# A nanobody against a PepSY-like beta-lactamase inhibitor

How does a binder hold on to a surface where helix, strand and loop meet, and where hydrocarbon lies among charges and exposed backbone? Covering nonpolar groups pays, but burying a polar group without a partner costs. That is our problem on this PepSY-like beta-lactamase inhibitor from Flavobacterium. Every structure and binding change here is a computational prediction, not an observation.

Our target: MKNFLFSIFIVVSFSSYSSATVNDIKLFYLFQEVLFKKIEANQIPSQVLKKASARYSGYSLNEVFVNENNEYKLVLKKNDKIINVYYKDTGGFIKEEAK

Our starting nanobody: DVQLVESGGGLVQPGGSLRLSCAASGRTSGIVSMGWFRQAPGKEREFVVAINLVGGTEDAVSLEGRFTISRDNAKNTVYLQINSLRPEDTAVYYCASTNTFDGGVMTSPDDYDYWGQGTLVTVSS

A model of the two together, with the target as the first chain:
Amino acid sequence: MKNFLFSIFIVVSFSSYSSATVNDIKLFYLFQEVLFKKIEANQIPSQVLKKASARYSGYSLNEVFVNENNEYKLVLKKNDKIINVYYKDTGGFIKEEAK
Amino acid sequence: DVQLVESGGGLVQPGGSLRLSCAASGRTSGIVSMGWFRQAPGKEREFVVAINLVGGTEDAVSLEGRFTISRDNAKNTVYLQINSLRPEDTAVYYCASTNTFDGGVMTSPDDYDYWGQGTLVTVSS
Repeated sequence: MKNFLFSIFIVVSFSSYSSATVNDIKLFYLFQEVLFKKIEANQIPSQVLKKASARYSGYSLNEVFVNENNEYKLVLKKNDKIINVYYKDTGGFIKEEAK
Repeated sequence: DVQLVESGGGLVQPGGSLRLSCAASGRTSGIVSMGWFRQAPGKEREFVVAINLVGGTEDAVSLEGRFTISRDNAKNTVYLQINSLRPEDTAVYYCASTNTFDGGVMTSPDDYDYWGQGTLVTVSS
């Protein structure tokens, strides 16, 4: 009986103090990574390909990802420059970010 | 790093047909164009036909439409259908791929990043 009550107190204190902040940050990052699934370039909608190839002529396509909102992430490289570009499945440009 | 493996080469009689295959493996997720080139003995490597991701194709006009490319997206494989074979079609046929956007179809060997080892097509006389 004494060990059970002592264990409950430690678990509650530890969970309330230290785990909430660090685990929430790590879970947030893991959740963002799970939201994007890697796909092949041949799975990119033609509208996205047309827009991206015209806007980023001369860039190499390194990787492609899609999320459950049908937003496409293209990892593009030119020389030493690496960027992430985001498109809606309809070809609408969302954003560009340095990597 | 993309590996390309050609197959389907061999000996064929004039007027015959051949279908070559090129299977891509490795980091294939960035391939935006694939094509076929050939090199006859003593000649430079020349463009035959290519296909991009939106289905755009370009073929060498001098080949008179006898060479057709198709793509199986599920297998990362392209095919070269060669019809009405002639002795001058004797060459090593190479598959090539690129990850680079161009807005069109690339026809120069210098535009391609990855190359197969080639498959020999011999048309008997």

Numbering runs sequentially along each chain, without an antibody scheme. All mutations are in the nanobody, and each mutant is compared with the best design so far, the reference.

## Gly30 to Glu

Gly30, in CDR1, only grazes the target's Ala41, Leu61 and Asn62. With Glu here, affinity probably sinks below that of the starting design. No reliable pose emerges, but the acid may be unwelcome near the target's Glu63.

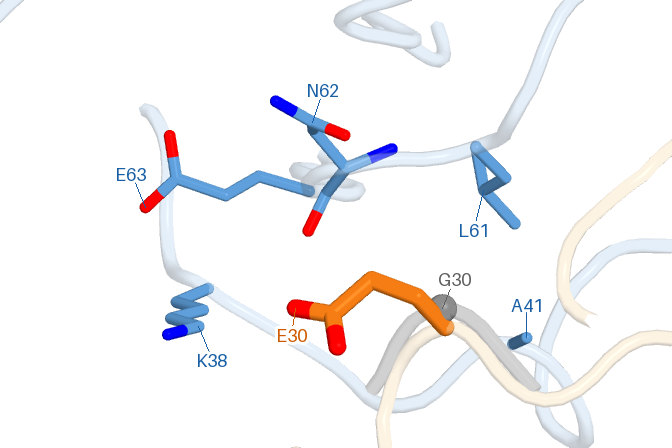
Gly30 to Glu near Ala41, Leu61 and Asn62, with the old side chain gray, the new one orange and target residues blue. The close-ups each come from a single predicted structure, whose polar contacts are dashed; only those that persist from model to model count as bonds in the text.

## Leu53 to Asn

Leu53, in CDR2, rests against the target's Ala41, Asn42 and Leu49. The Asn mutant is predicted to bind far more loosely, and its placement is uncertain. An amide of similar size presumably cannot replace hydrocarbon against alanine and leucine.

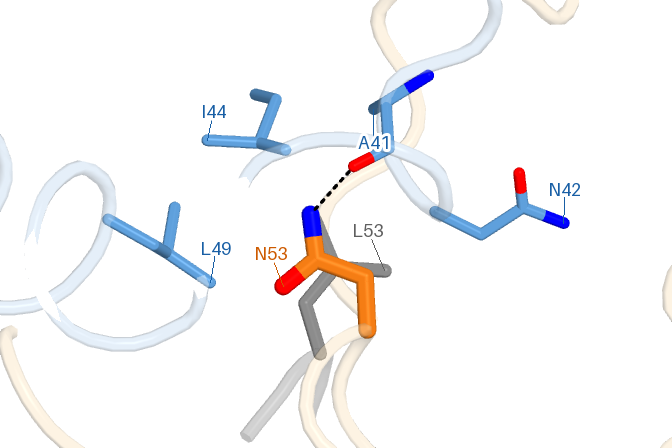
Leu53 to Asn, with the target's Ala41, Asn42 and Leu49.

## Ser29 to Leu

Ser29, in CDR1, lies against the target's Glu40, and its backbone hydrogen-bonds to Glu40 and Ala41. With Leu, computed binding is weaker than the reference's. The model settles on no pose; perhaps the bulk crowds this close backbone approach.

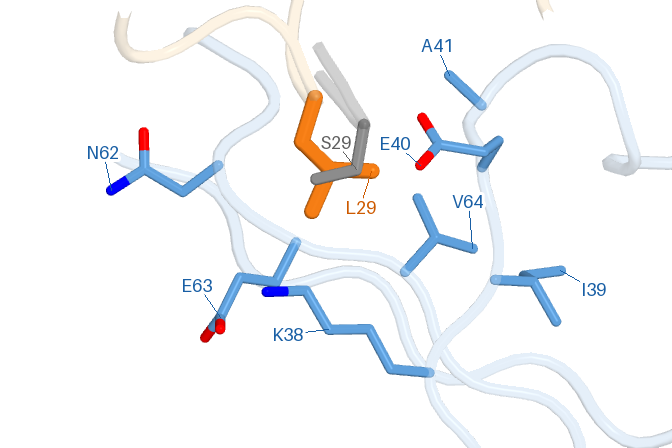
Ser29 to Leu beside the target's Glu40 and Ala41.

## Gly103 to Glu

Gly103, in CDR3, just brushes the target's Ser53. The Glu mutant's affinity probably rises above the reference's, so we carry it forward. Glu103 leans on the target's Ala54, and the nanobody's Phe101 now reaches the target's Leu74. No salt bridge appears, so added packing is the likelier explanation.

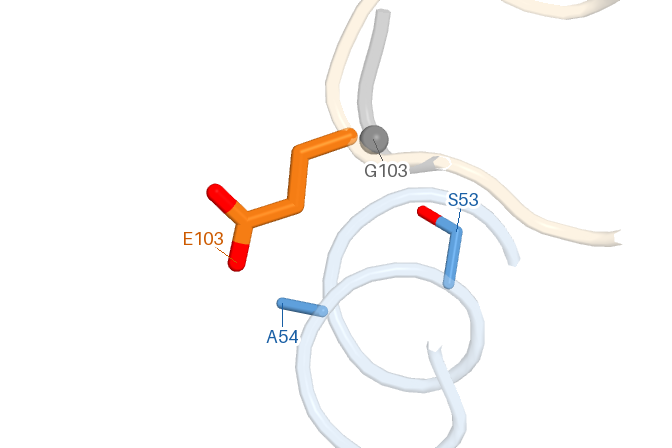
Gly103 to Glu, with the target's Ser53 and Ala54.

## Thr100 to His

Thr100, in CDR3, sits against the target's Gly58 and hydrogen-bonds to its Ser60. His is predicted to loosen binding greatly. Without a dependable pose, we can only suspect that the ring fits poorly where threonine nestles.

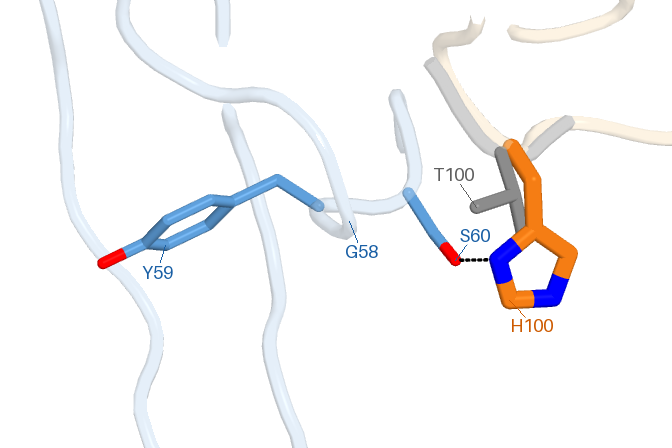
Thr100 to His beside the target's Gly58, Tyr59 and Ser60.

## Phe101 to Gly

Phe101, in CDR3, fills a pocket lined by the target's Ala52, Ser53, Tyr56, Leu61, Leu74 and Leu76, and pairs its backbone with Gly58 and Tyr59. With Gly, modelled binding is far weaker. The pose is unresolved, but losing the side chain would presumably leave this largely nonpolar pocket empty.

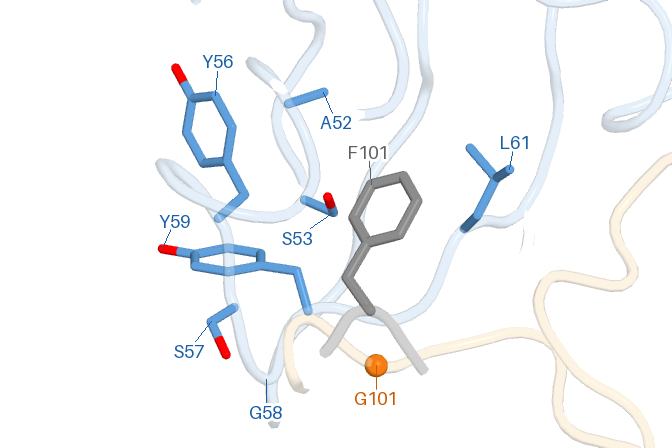
Phe101 to Gly, overlaid on the earlier pose, with the target's Ala52, Tyr56 and Leu61.

## Thr100 to Gly

We return to Thr100 and its contacts with the target's Gly58 and Ser60. With Gly, affinity probably falls far below the reference's, and no convincing pose forms. Smallness alone seems insufficient: threonine may both supply contact and keep the backbone extended.

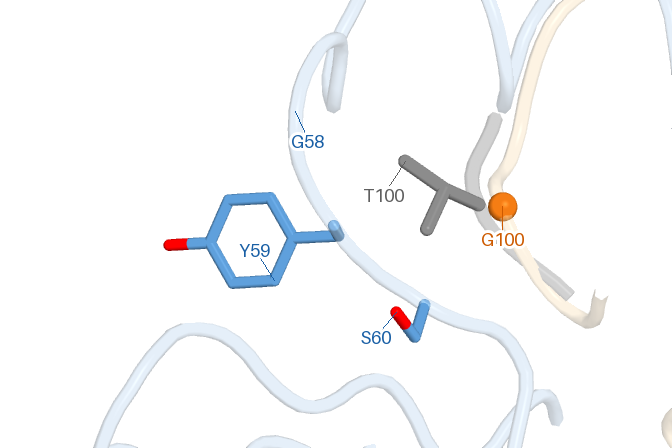
Thr100 to Gly, with the target's Gly58, Tyr59 and Ser60.

## Asn99 to Ile

Asn99, in CDR3, hydrogen-bonds to the backbone of the target's Leu61 through both its main chain and its side chain. The Ile mutant is expected to bind much more loosely. Its position is uncertain, though a branch so near the main chain might obstruct the pairing.

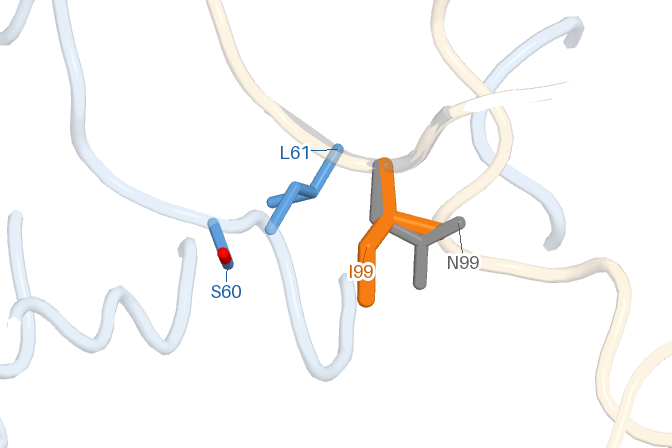
Asn99 to Ile beside the target's Ser60 and Leu61.

## Thr100 to Asn

Thr100 offers a methyl and a hydroxyl beside the target's Gly58 and Ser60. With Asn, computed binding is far weaker, and no trustworthy pose emerges. His and Asn can both hydrogen-bond, so threonine's compact, branched shape probably matters more than polarity alone.

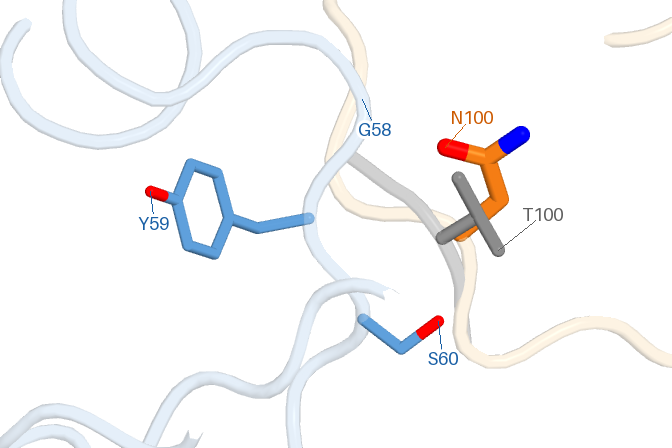
Thr100 to Asn near the target's Gly58, Tyr59 and Ser60.

## Ser29 to Thr

Ser29 holds its backbone against the target's Glu40 and Ala41. With Thr, affinity probably stays level, and we keep Ser. Thr29 retains the Glu40 packing and the Ala41 bond, though it loses the hydrogen bond to Glu40. A small polar residue seems to fit where leucine does not.

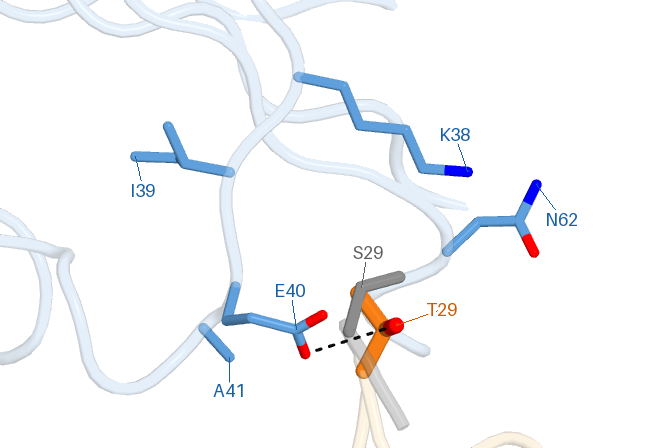
Ser29 to Thr, with the target's Glu40 and Ala41.

## Val54 to Leu

Val54, in CDR2, now touches Ser46, Leu49 and Lys50 on a target helix. The Leu mutant is predicted to bind more tightly and becomes the reference. Leu54 meets the same residues, perhaps more snugly, and the nanobody's Phe101 gains contact with the target's Leu49.

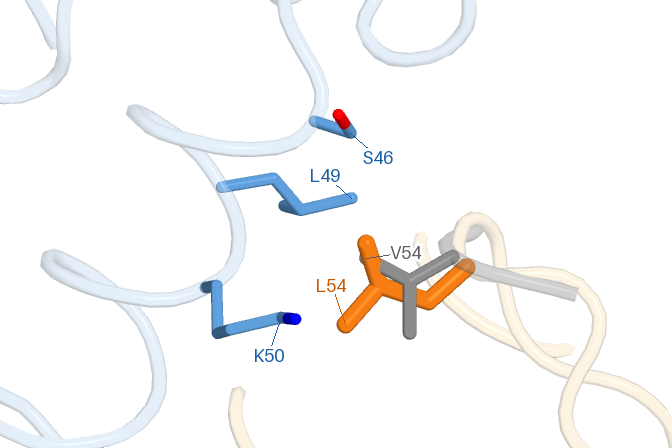
Val54 to Leu against the target's Ser46, Leu49 and Lys50.

## Gly30 to Arg

Gly30 makes only glancing contact with the target's Ala41, Leu61 and Asn62. With Arg, modelled binding matches the reference's, so Gly stays. Arg30 lies along Leu61 and Asn62 and hydrogen-bonds to the latter. Meanwhile, the nanobody's Thr28 and Ser29 lose hydrogen bonds to the target's Glu40, and its Asn99 loses one to Leu61. Gains and losses apparently cancel.

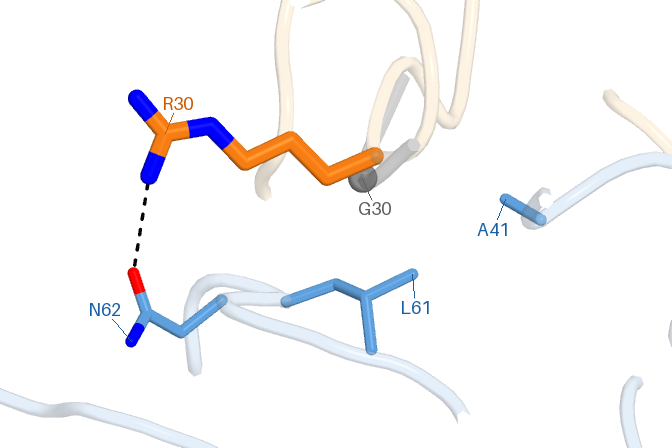
Gly30 to Arg near the target's Ala41, Leu61 and Asn62.

## Leu54 to Met

Leu54 covers the target's Ser46, Leu49 and Lys50. With Met, affinity probably drops below the reference's. Met54 keeps Leu49 and Lys50 but lets go of Ser46, suggesting that a slender, flexible chain covers this patch less well.

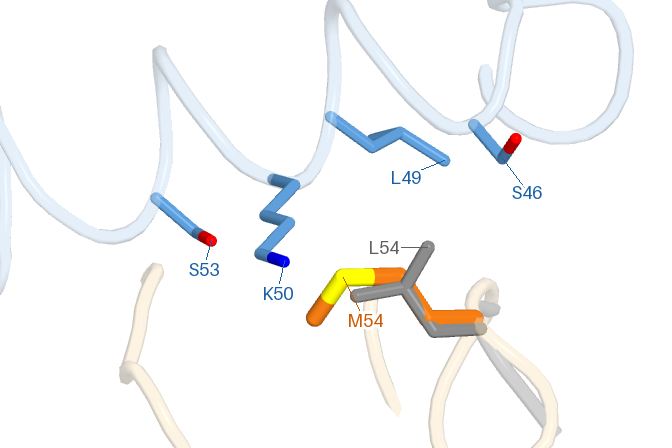
Leu54 to Met, with the target's Ser46, Leu49 and Lys50.

## Asp102 to Asn

Asp102, in CDR3, scarcely meets the target's Ser53 and Ser57. The Asn mutant is predicted to bind more loosely. Its own contacts are equally faint, and neighboring Phe101 loses touch with the target's Leu49. The effect may be indirect; the contacts do not settle it.

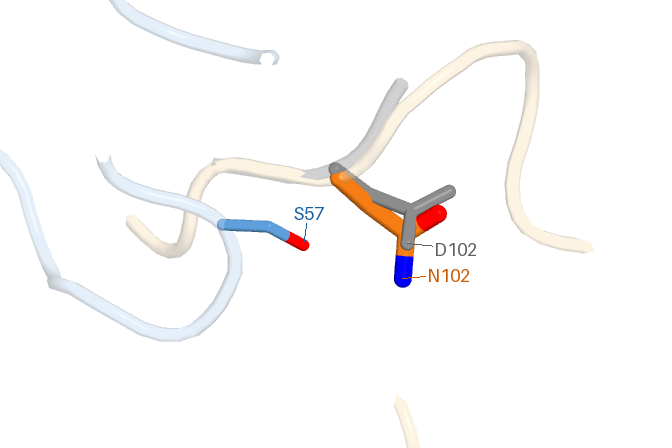
Asp102 to Asn near the target's Ser57.

## Asn99 to Lys

Asn99 uses both main chain and amide to hold the backbone of the target's Leu61. With Lys, computed binding is on par with the reference's, and we retain Asn. Only the main-chain pairing survives. The amide's bond therefore looks dispensable, and unbranched lysine may leave room that isoleucine does not.

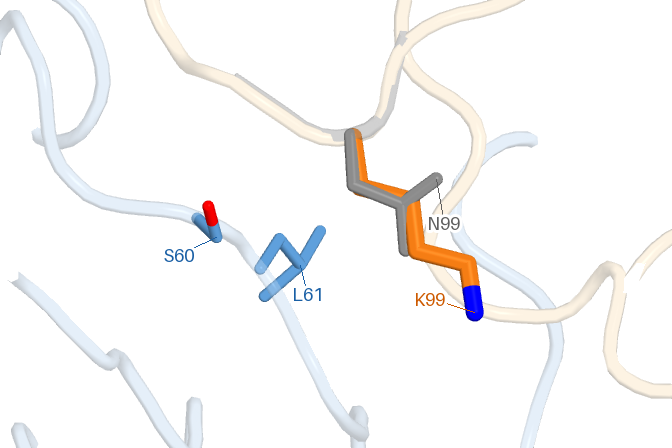
Asn99 to Lys beside the target's Ser60 and Leu61.

## Phe101 to Leu

Phe101 now touches the target's Leu49, Ala52, Ser53, Tyr56, Leu61, Leu74 and Leu76. With Leu, affinity probably rises, and this mutant becomes the reference. Leu101 packs only against Ala52, Tyr56 and Leu76, keeping the backbone bonds to Gly58 and Tyr59. Reduced contact does not explain a gain, but leucine may sit with less strain.

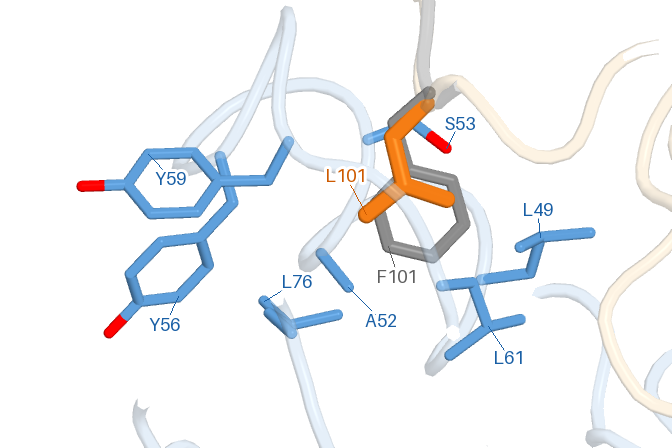
Phe101 to Leu among the target's Ala52, Tyr56, Leu61 and Leu76.

## Leu101 to His

Leu101 nestles among the target's Ala52, Tyr56 and Leu76, with its backbone bonded to Gly58 and Tyr59. His is predicted to loosen binding sharply and yields no credible pose. Burying its polar nitrogens in a greasy pocket is probably costly.

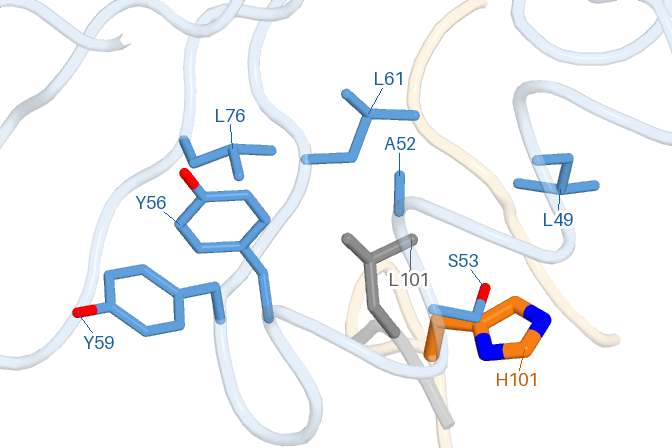
Leu101 to His, overlaid on the earlier pose, with the target's Ala52, Tyr56 and Leu76.

## Leu54 to Asp

Leu54 spans the target's Ser46, Leu49 and Lys50. With Asp, modelled binding is weaker than the reference's. Asp54 merely skims Leu49 and forms no salt bridge with Lys50, suggesting that this patch rewards nonpolar cover over an opposite charge.

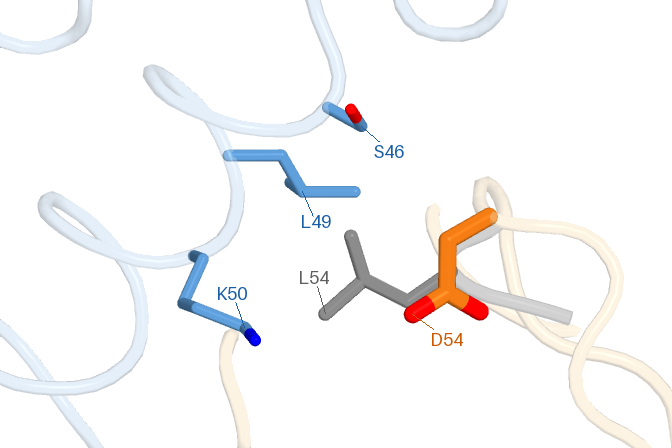
Leu54 to Asp beside the target's Ser46, Leu49 and Lys50.

## What this target wants

Our best design combines Gly103 to Glu, Val54 to Leu and Phe101 to Leu. It has a confidently modelled interface and is predicted to bind far better than the start.

Its sequence: DVQLVESGGGLVQPGGSLRLSCAASGRTSGIVSMGWFRQAPGKEREFVVAINLLGGTEDAVSLEGRFTISRDNAKNTVYLQINSLRPEDTAVYYCASTNTLDEGVMTSPDDYDYWGQGTLVTVSS

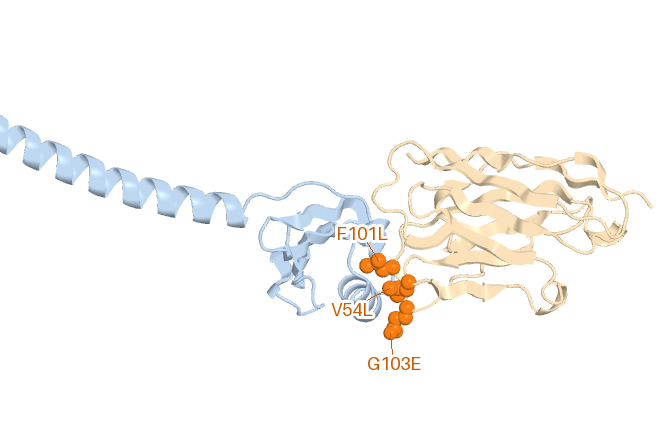
The final complex, with the target pale blue, the nanobody pale orange and the changed side chains as orange spheres.

The predictions favor a CDR3 whose backbone pairs with the target's Gly58, Tyr59 and Leu61. Along that loop, they prefer Asn or Lys at 99, compact Thr at 100 and a nonpolar anchor at 101, where Leu surpasses Phe. At the edge, they favor Asp102 and Glu103.

In CDR2, they favor leucines at 53 and 54 around the target's Leu49. In CDR1, a small Ser or Thr at 29 suits the approach to the target's Glu40 and Ala41, and Gly suffices at 30.

They argue against emptying the pocket at 101, putting polar groups at 53, 54 or 101, and replacing Thr100. They also disfavor Leu at 29, Glu at 30, Met at 54, Ile at 99 and Asn at 102. Overall, the model seems to reward well-fitted hydrocarbon and undisturbed backbone pairing more than sheer extent of contact.